Mutations in a Nanobody Against a Transposase Helix-Turn-Helix Domain

The target is the transposase helix-turn-helix domain-containing protein from Acanthoscelides obtectus; the sequence shown may be one domain of it.

Target sequence: MINICRKSFGEFYHLYRDARKYPEKFYEYLRMSKESFDLLLSHLDPYLCGIGTNFRERISAEQRLVITLRFLATGESYRSLALHFRLGVATVSNIVNHTCMVIWDTMKSDYLPKPTQATLG

Starting nanobody, numbered straight along the chain: QVQLVESGGGLVRTGGSLRLSCAASGSSLHNSLFKWYRQAPGLQREWIATILTPFLTAYASSVEGRFTGSRENEETVYLYLNNLEPEDTAVYYCEVILSRGRPGYWGQGTQVTVSS

Predicted structure:
């Protein structure tokens, strides 16, 4: 039952939620403004919504996107992310792979008008 | 089996520019992503850029605004290094990460040397 307690203390509930309160922290954390993140999330949400293959866990579209952006915006491994987010390594790997696929398939230049420079920020 | 080759490194003076390239061959690279790293002598390898799509990129704060990544196609990415400084001297590596979440494939690196 250690896993249940650890989820409430994981990086999503601790660092991400705090970072949303401060624009500079948010940008440092995700290399993207809060406004850009929320816009991206709104476009991806229909394709990430309701993905919960584990009976013990329901990982929201918001958390899925945060994990994926941390992977994209850092040099962290899946194992390192799993430790920080208090999730299984396979779970993190599946989240990142699926979210990247959704981004690639749905988020063309027409959805993200910033062509090359710091699209995430 | 994926093979990566970095190129475009060399000697350049402070304030100069280089274009690094990373060419991948082998398995299907659809939905793959590329990361750039560098390692200066005596230092740990540092992540500097990620390129997922032609329009979705991320940069480390140490290079943001000076370095620009681009993706030509599924197999080739570039890293444009502008306004180079001596502390940018390092071996630059690219990594391709395939959609199945396996550890990525790495190239052998390309040396960038910035003289004063």
């Amino acid at each position: 039952m250690i896993n249940i307690c650890r989820k409430s203390f994981g990086e999503f509930y601790h660092l991400y939620r705090d970072a949303r309160k401060y624009p500079e922290k948010f940008y440092e954390y995700l290399r993207m403004s809060k406004e850009s993140f929320d816009l991206l999330l709104s476009h991806l949400d229909p394709y990430l919504c309701g993905i919960g293959t584990n009976f013990r866990e329901r990982i929201s579209a918001e958390q899925r996107l945060v994990i994926t952006l941390r992977f994209l915006a850092t040099g962290e491994s899946y194992r390192s992310l799993a430790l920080h987010f208090r999730l299984g390594v396979a779970t993190v790997s599946n989240i990142v792979n699926h979210t990247c696929m959704v981004i690639w398939d749905t988020m063309k230049s027409d959805y993200l008008p910033k062509p090359t420079q710091a699209t995430l920020g | 089996q994926v093979q990566l080759v970095e190129s475009g490194g060399g000697l350049v003076r402070t304030g100069g520019s280089l274009r690094l390239s990373c060419a991948a061959s082998g398995s299907s690279l659809h939905n793959s992503l590329f990361k750039w790293y560098r390692q200066a002598p005596g230092l740990q390898r540092e992540w500097i850029a990620t390129i997922l799509t032609p329009f979705l990129t991320a940069y480390a704060s140490s290079v943001e605004g000076r370095f620009t990544g681009s993706r030509e196609n599924e197999e080739t990415v570039y890293l444009y290094l502008n306004n180079l400084e001596p502390e940018d001297t390092a071996v630059y590596y690219c990594e391709v990460i395939l959609s199945r979440g396996r550890p990525g494939y790495w190239g052998q690196g390309t040396q960038v040397t910035v003289s004063s």

The structures described here were modelled, and each effect on binding was predicted from those models; none of it was measured.

1. The first mutation was threonine 50 to valine, in CDR2 of the starting design. The side chain of Thr50 hydrogen-bonded to the backbone of the target's Leu72 and also packed against that residue. The mutation was predicted to be destabilizing for binding, so the starting design remained the best so far. The model did not settle on a reliable placement for the mutant, so no new contacts could be read from it. Valine is close to threonine in size but has no hydroxyl group, so the loss of the hydrogen bond to Leu72 is the likely reason.

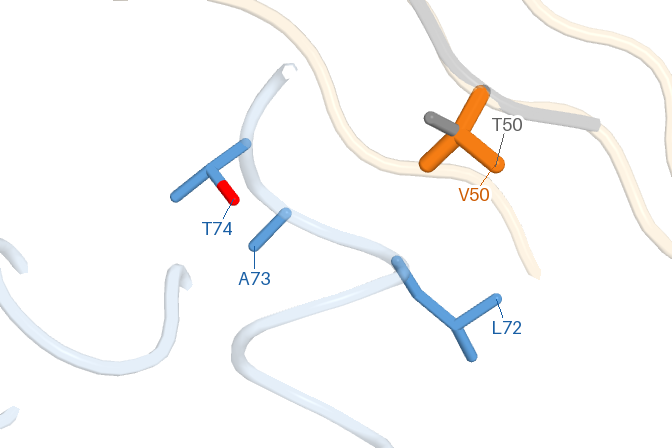
Threonine 50 to valine, with the mutant laid onto the earlier design's pose: old side chain gray, new one orange, and target residues Leu72, Ala73 and Thr74 blue. Each close-up shows one of several predicted models, with close polar atoms joined by dashes; the text counts only contacts that most of the models share.

2. The next mutation was histidine 30 to arginine, in CDR1 of the starting design. His30 packed against the target's Trp104. With arginine at position 30, the binder was predicted to grip the target better, and this mutant became the best design so far. In the model, Arg30 no longer packed steadily on Trp104 but formed a salt bridge with the target's Asp105. The attraction between a positive side chain and a negative one probably accounts for the gain.

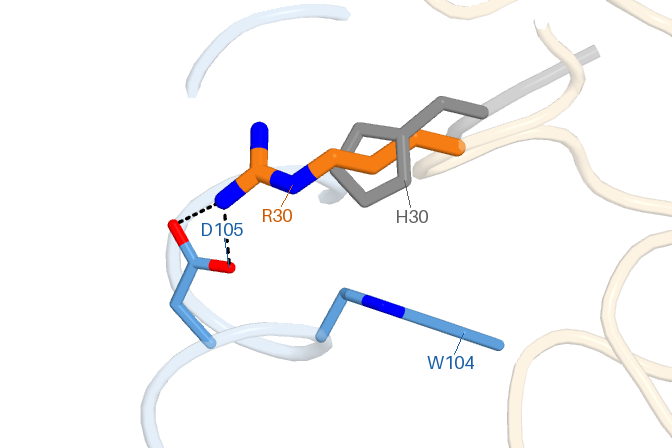
Histidine 30 to arginine, beside target residues Trp104 and Asp105.

3. Phenylalanine 55 to glycine came next, in CDR2. In the best design so far, Phe55 packed against the target's Lys114. Incorporating glycine was predicted to reduce affinity, and the Arg30 design was kept. Gly55 made no lasting contact with the target, which is unsurprising for a residue with no side chain. The whole binder also settled in a different pose, so the result cannot be read as the loss of one contact alone.

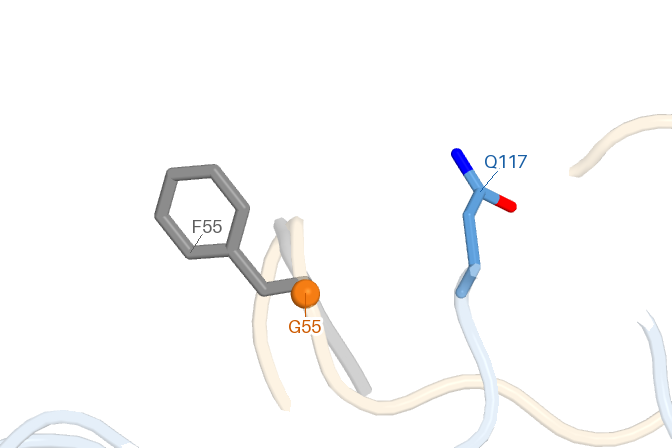
Phenylalanine 55 to glycine, with the old binder laid onto the new pose and target residue Gln117 drawn.

4. Lysine 35 to arginine was a mutation in CDR1. The side chain of Lys35 hydrogen-bonded to the backbone of the target's Phe71 and Thr74, and it packed against Phe71 as well. Following the mutation, predicted binding was greatly reduced, and the Arg30 design stayed in place. The model again gave no dependable position for the mutant, so its contacts are unknown. Arginine keeps the positive charge and can still form hydrogen bonds, so its larger size may be what this site could not accommodate.

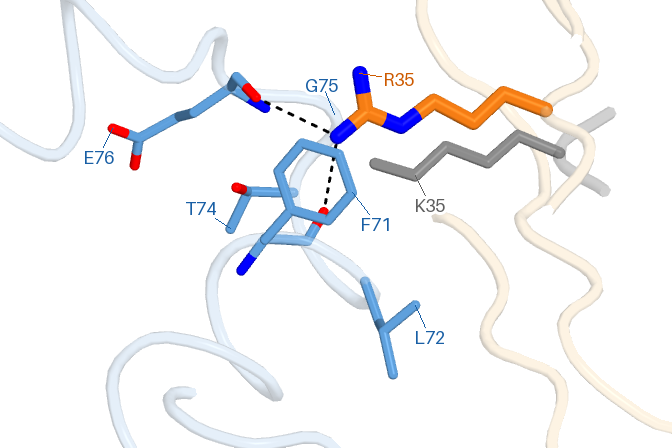
Lysine 35 to arginine, near target residues Phe71, Leu72, Thr74, Gly75 and Glu76.

5. Serine 99 to leucine moved attention to CDR3. Ser99 made only marginal contact with the target's Asn97. In silico, the affinity of the leucine mutant improved greatly over the best design so far, and the mutation was carried forward alongside Arg30. Leu99 packed against the target's Asn97, Cys100 and Met101. Two contacts disappeared elsewhere: the binder's Asn31 no longer packed on Met101, nor its Phe55 on Lys114. The larger, nonpolar side chain probably more than repaid those losses by covering target surface that serine was too small to reach.

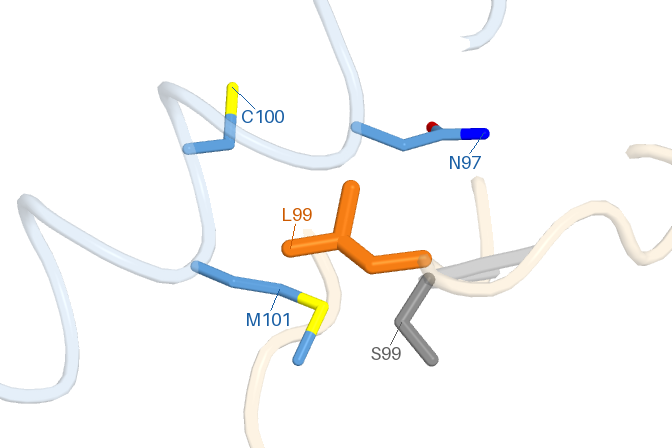
Serine 99 to leucine, with target residues Asn97, Cys100 and Met101.

6. Glycine 104 to serine was also in CDR3. Gly104 had no steady contact with the target. From what the model showed, the mutation was likely to have no effect on binding, and glycine was retained. Ser104 did not reach the target either. The binder's Asn31 regained its packing on the target's Met101, but this brought no predicted benefit. A small change away from the contact surface would be expected to matter little.

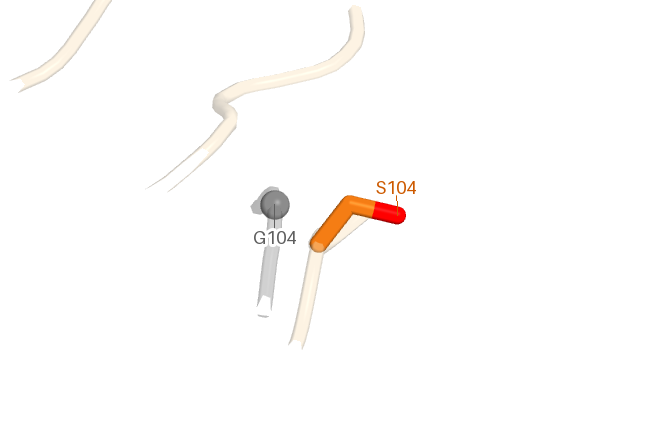
Glycine 104 to serine, where no target residue is close enough to be drawn.

7. Alanine 58 to glycine returned to CDR2. Ala58 packed against the target's Ala73. The mutation was predicted to be strongly destabilizing for binding, and alanine was kept. Gly58 only grazed the target's Leu72 and Ala73. Around it, the binder's Lys35 lost its hydrogen bond to the backbone of Thr74, the backbone of Tyr59 lost its hydrogen bond to Arg31, and Glu64 lost its hydrogen bond to Tyr27. A new contact between the binder's Leu52 and the target's Leu72 did not make up for this. Removing even a methyl group seems to have weakened the packing here, though the wider losses may have contributed as much.

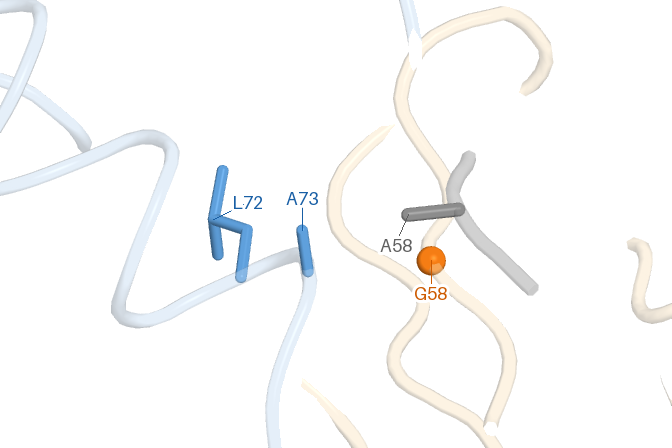
Alanine 58 to glycine, against target residues Leu72 and Ala73.

8. Alanine 58 to phenylalanine tested the same position with a much larger side chain. The starting point was again Ala58, resting on the target's Ala73. With phenylalanine there, the binder was predicted to grip the target better, and this mutant became the best design so far, carrying Arg30, Leu99 and Phe58. Phe58 packed on the target's Met32, Leu69, Leu72 and Ala73, and the binder's Phe55 packed on Lys114 once more. The likely reason is that a large nonpolar side chain covered more of a mostly nonpolar patch.

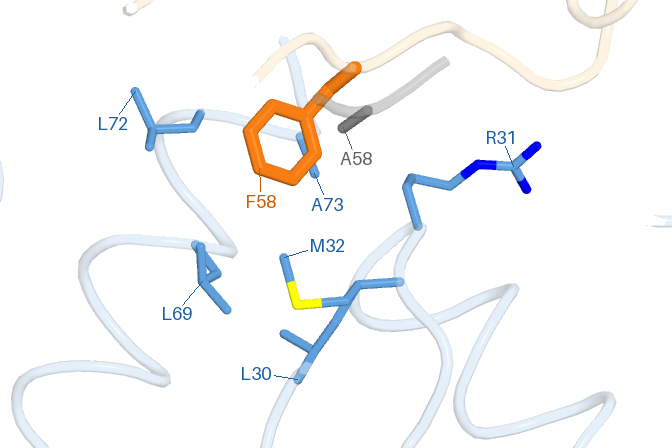
Alanine 58 to phenylalanine, among target residues Leu30, Arg31, Met32, Leu69, Leu72 and Ala73.

9. Phenylalanine 58 to leucine asked whether that position needed an aromatic ring. Phe58 packed on the target's Met32, Leu69, Leu72 and Ala73. Incorporating leucine was predicted not to alter affinity appreciably, and phenylalanine was retained. Leu58 packed on Arg31, Leu72 and Ala73, giving up Met32 and Leu69, while the binder's Leu33 gained packing on Leu72. Both side chains are sizeable and nonpolar, which may be what counts here more than aromaticity.

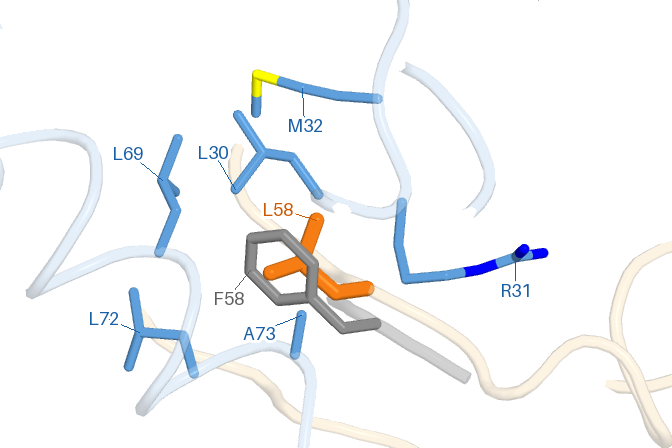
Phenylalanine 58 to leucine, with target residues Leu30, Arg31, Met32, Leu69, Leu72 and Ala73.

10. Phenylalanine 58 to aspartate placed a negative charge at the same point. The residue replaced was again Phe58, with its packing on Met32, Leu69, Leu72 and Ala73 of the target. Following the mutation, predicted binding was greatly reduced, and Phe58 stayed. Asp58 still lay against Arg31, Leu72 and Ala73, but the model showed no salt bridge with Arg31. The backbone of the binder's Tyr59 lost its hydrogen bond to Arg31, and Glu64 lost its packing on Tyr27. A charged side chain is costly to bury against nonpolar residues, which probably explains much of the decline.

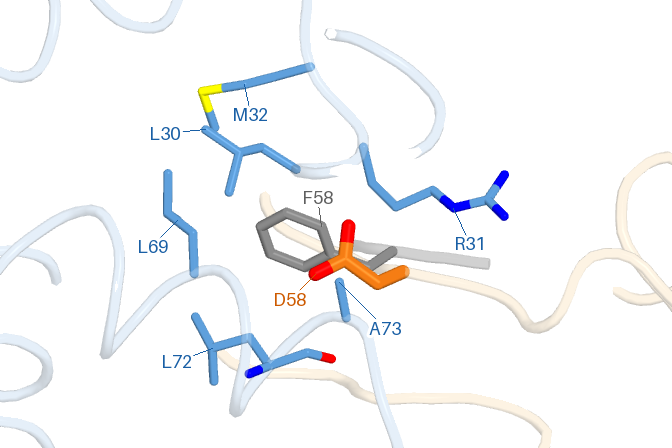
Phenylalanine 58 to aspartate, with target residues Leu30, Arg31, Met32, Leu69, Leu72 and Ala73.

11. Threonine 57 to leucine changed the neighboring CDR2 residue. Thr57 made no steady contact with the target. In silico, the affinity of the leucine mutant was on par with the best design so far, which was left unchanged. Leu57 made no steady contact either. A larger nonpolar side chain appears to bring little when it does not settle against the target.

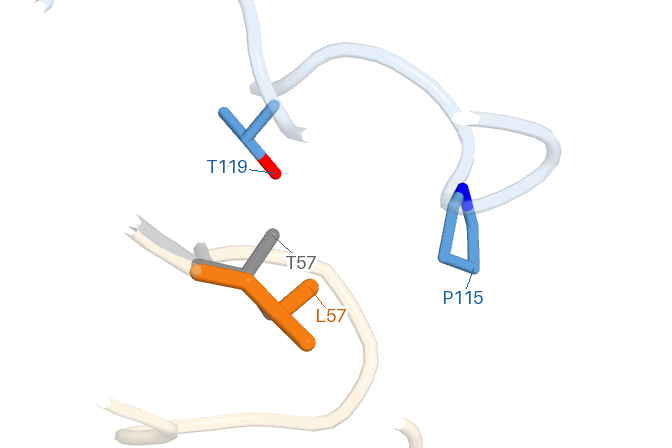
Threonine 57 to leucine, with target residues Pro115 and Thr119 nearby.

12. Arginine 100 to phenylalanine was in CDR3, next to Leu99. Arg100 had no steady contact with the target. From what the model showed, the mutation likely had no effect on binding, and arginine was kept. Yet Phe100 packed on the target's Asn97, His98 and Met101, and its backbone hydrogen-bonded to Asn97. These added contacts do not explain the unchanged prediction; more contact did not translate into a better design.

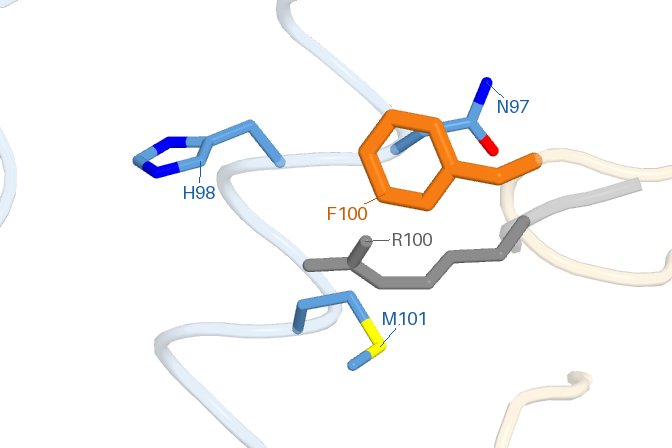
Arginine 100 to phenylalanine, with target residues Asn97, His98 and Met101.

13. Serine 32 to threonine was a conservative mutation in CDR1. The backbone of Ser32 hydrogen-bonded to the target's Trp104. The mutation was predicted to be neutral for binding, and serine was retained. Thr32 showed no steady contact with the target, while the binder's Pro54 now packed on Trp104. That new packing may have offset the lost hydrogen bond, though the contacts alone cannot settle it.

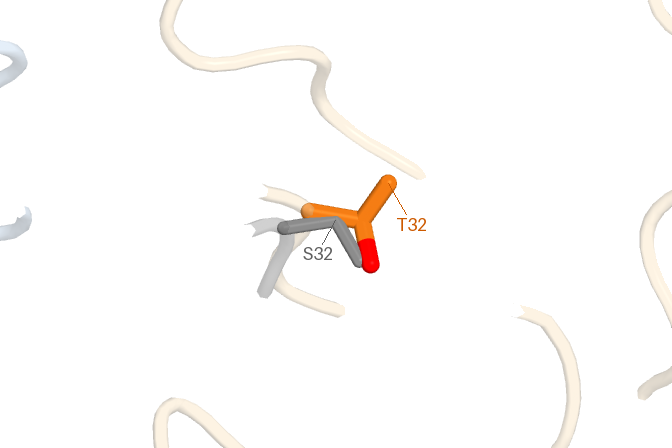
Serine 32 to threonine, where no target residue is close enough to be drawn.

14. Leucine 98 to asparagine was in CDR3. Leu98 made only slight contact with the target's Asn97. With asparagine in its place, the binder was predicted to grip the target about the same, so the best design did not change. Asn98 touched Asn97 just as lightly, and the binder's Phe55 lost its packing on Lys114. Because position 98 contributed little contact before or after, its change in polarity probably had little to act on.

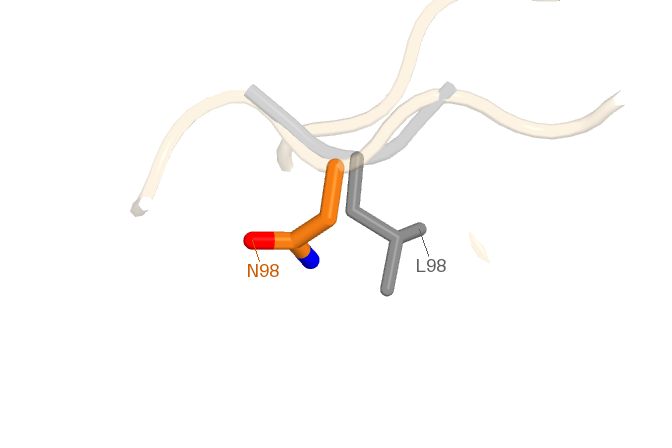
Leucine 98 to asparagine, where no target residue is close enough to be drawn.

15. Lysine 35 to isoleucine revisited the CDR1 position examined earlier with arginine. Lys35 still hydrogen-bonded through its side chain to the backbone of the target's Phe71 and Thr74, and packed on Phe71. Incorporating isoleucine was predicted to reduce affinity, and lysine was kept. Ile35 barely met Phe71. The binder also lost the hydrogen bond from the backbone of Tyr59 to Arg31, the packing of Glu64 on Tyr27 and that of Ile97 on Phe71. It gained packing of Leu33 on Leu72 and of Phe58 on Arg31. The isoleucine side chain cannot form hydrogen bonds, so losing those made by lysine is a likely part of the cause.

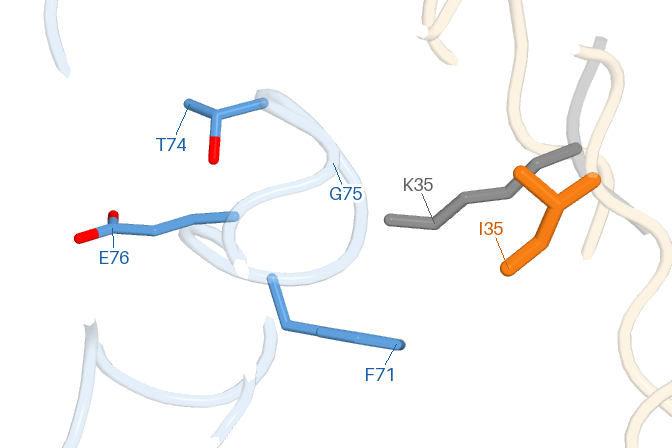
Lysine 35 to isoleucine, with target residues Phe71, Thr74, Gly75 and Glu76.

16. Asparagine 31 to histidine was in CDR1. Asn31 packed on the target's Trp104. Following the mutation, predicted binding to the target was essentially unaltered, and asparagine was retained. His31 packed on both Met101 and Trp104 and formed a hydrogen bond with Asp105. The extra contacts would suggest some gain, but none was predicted, and the model does not show why.

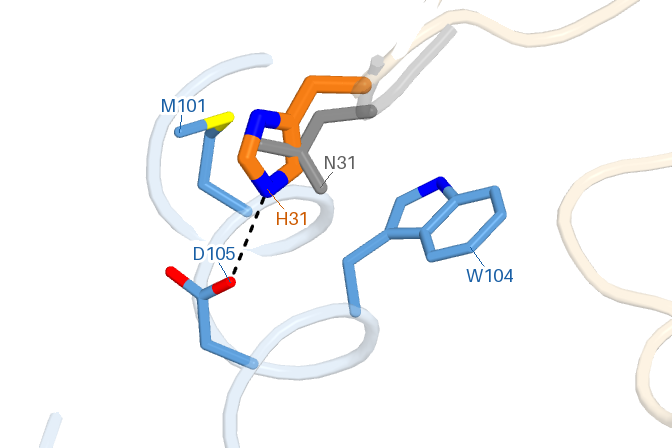
Asparagine 31 to histidine, with target residues Met101, Trp104 and Asp105.

17. Leucine 52 to phenylalanine was in CDR2. Leu52 packed on the target's Cys100, Ile103 and Trp104. In silico, the affinity of the phenylalanine mutant was about level with that of the best design so far, and leucine was kept. Phe52 packed on the same three residues. Elsewhere, the binder lost the packing of Phe55 on Lys114 and of Phe58 on Leu69, along with the hydrogen bond from the backbone of Tyr59 to Arg31; Phe58 gained packing on Arg31. Both side chains are nonpolar and met the same surface, which may be why the exchange made little difference.

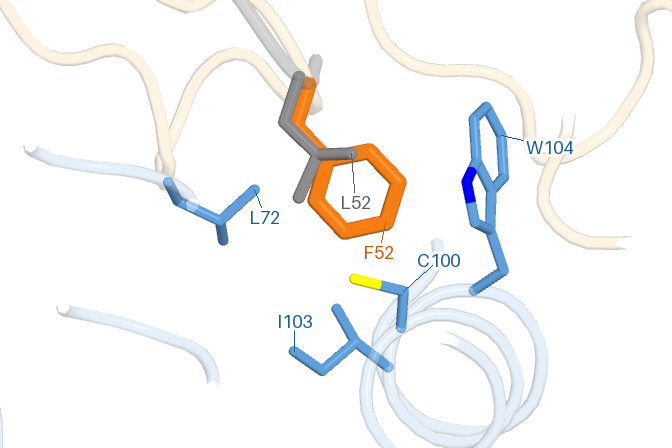
Leucine 52 to phenylalanine, with target residues Leu72, Cys100, Ile103 and Trp104.

18. Phenylalanine 55 to glutamate returned to a CDR2 position already tried with glycine. Phe55 now packed on the target's Met107 and Lys114. From what the model showed, the mutation likely had no effect on binding, and phenylalanine was retained. Glu55 packed on Leu112 instead, and no salt bridge with Lys114 appeared. The new contact may have made up for those lost, but the model does not establish this.

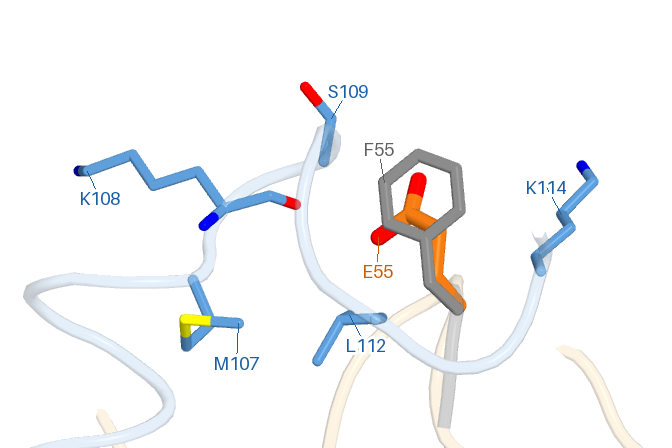
Phenylalanine 55 to glutamate, with target residues Met107, Lys108, Ser109, Leu112 and Lys114.

The overall best design was therefore the mutant from paragraph 8, which combined histidine 30 to arginine, serine 99 to leucine and alanine 58 to phenylalanine. It was predicted to bind far better than the starting design.

Best design: QVQLVESGGGLVRTGGSLRLSCAASGSSLRNSLFKWYRQAPGLQREWIATILTPFLTFYASSVEGRFTGSRENEETVYLYLNNLEPEDTAVYYCEVILLRGRPGYWGQGTQVTVSS

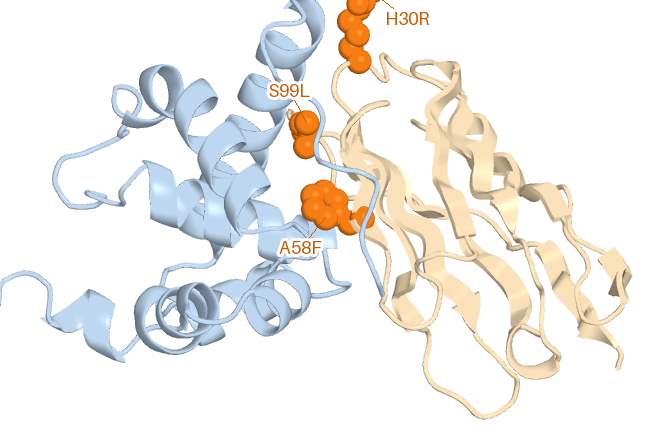
The whole complex, with the target pale blue, the binder pale orange, and the side chains that differ from the starting design shown as orange spheres.

What This Target Wants from a Binder

The predictions favor a binder that covers nonpolar target surface while keeping a few well-placed polar contacts. Position 58 should carry a sizeable nonpolar side chain facing Leu72 and Ala73: phenylalanine and leucine were nearly equivalent, while glycine and aspartate were both strongly disfavored. Position 99 favors leucine over serine, in keeping with its packing on Asn97, Cys100 and Met101. At position 52, either leucine or phenylalanine serves against Cys100, Ile103 and Trp104.

Lysine is the predicted choice at position 35, where it hydrogen-bonds to the backbone of Phe71 and Thr74. Neither a bulkier positive residue nor a nonpolar one replaced it well. Threonine 50 is best kept for its hydrogen bond to the backbone of Leu72, although valine was the only alternative tried. Arginine is favored over histidine at position 30. Its salt bridge with Asp105 is a tentative explanation, because that contact was not among those seen in the best design's final model.

Position 55 is more permissive: glutamate did about as well as phenylalanine, whereas glycine did worse in an altered pose. The predictions advise against glycine at positions 55 and 58, and against a negative charge at 58. They also caution against judging a mutation by added contacts alone, since new ones at positions 31 and 100 brought no predicted gain.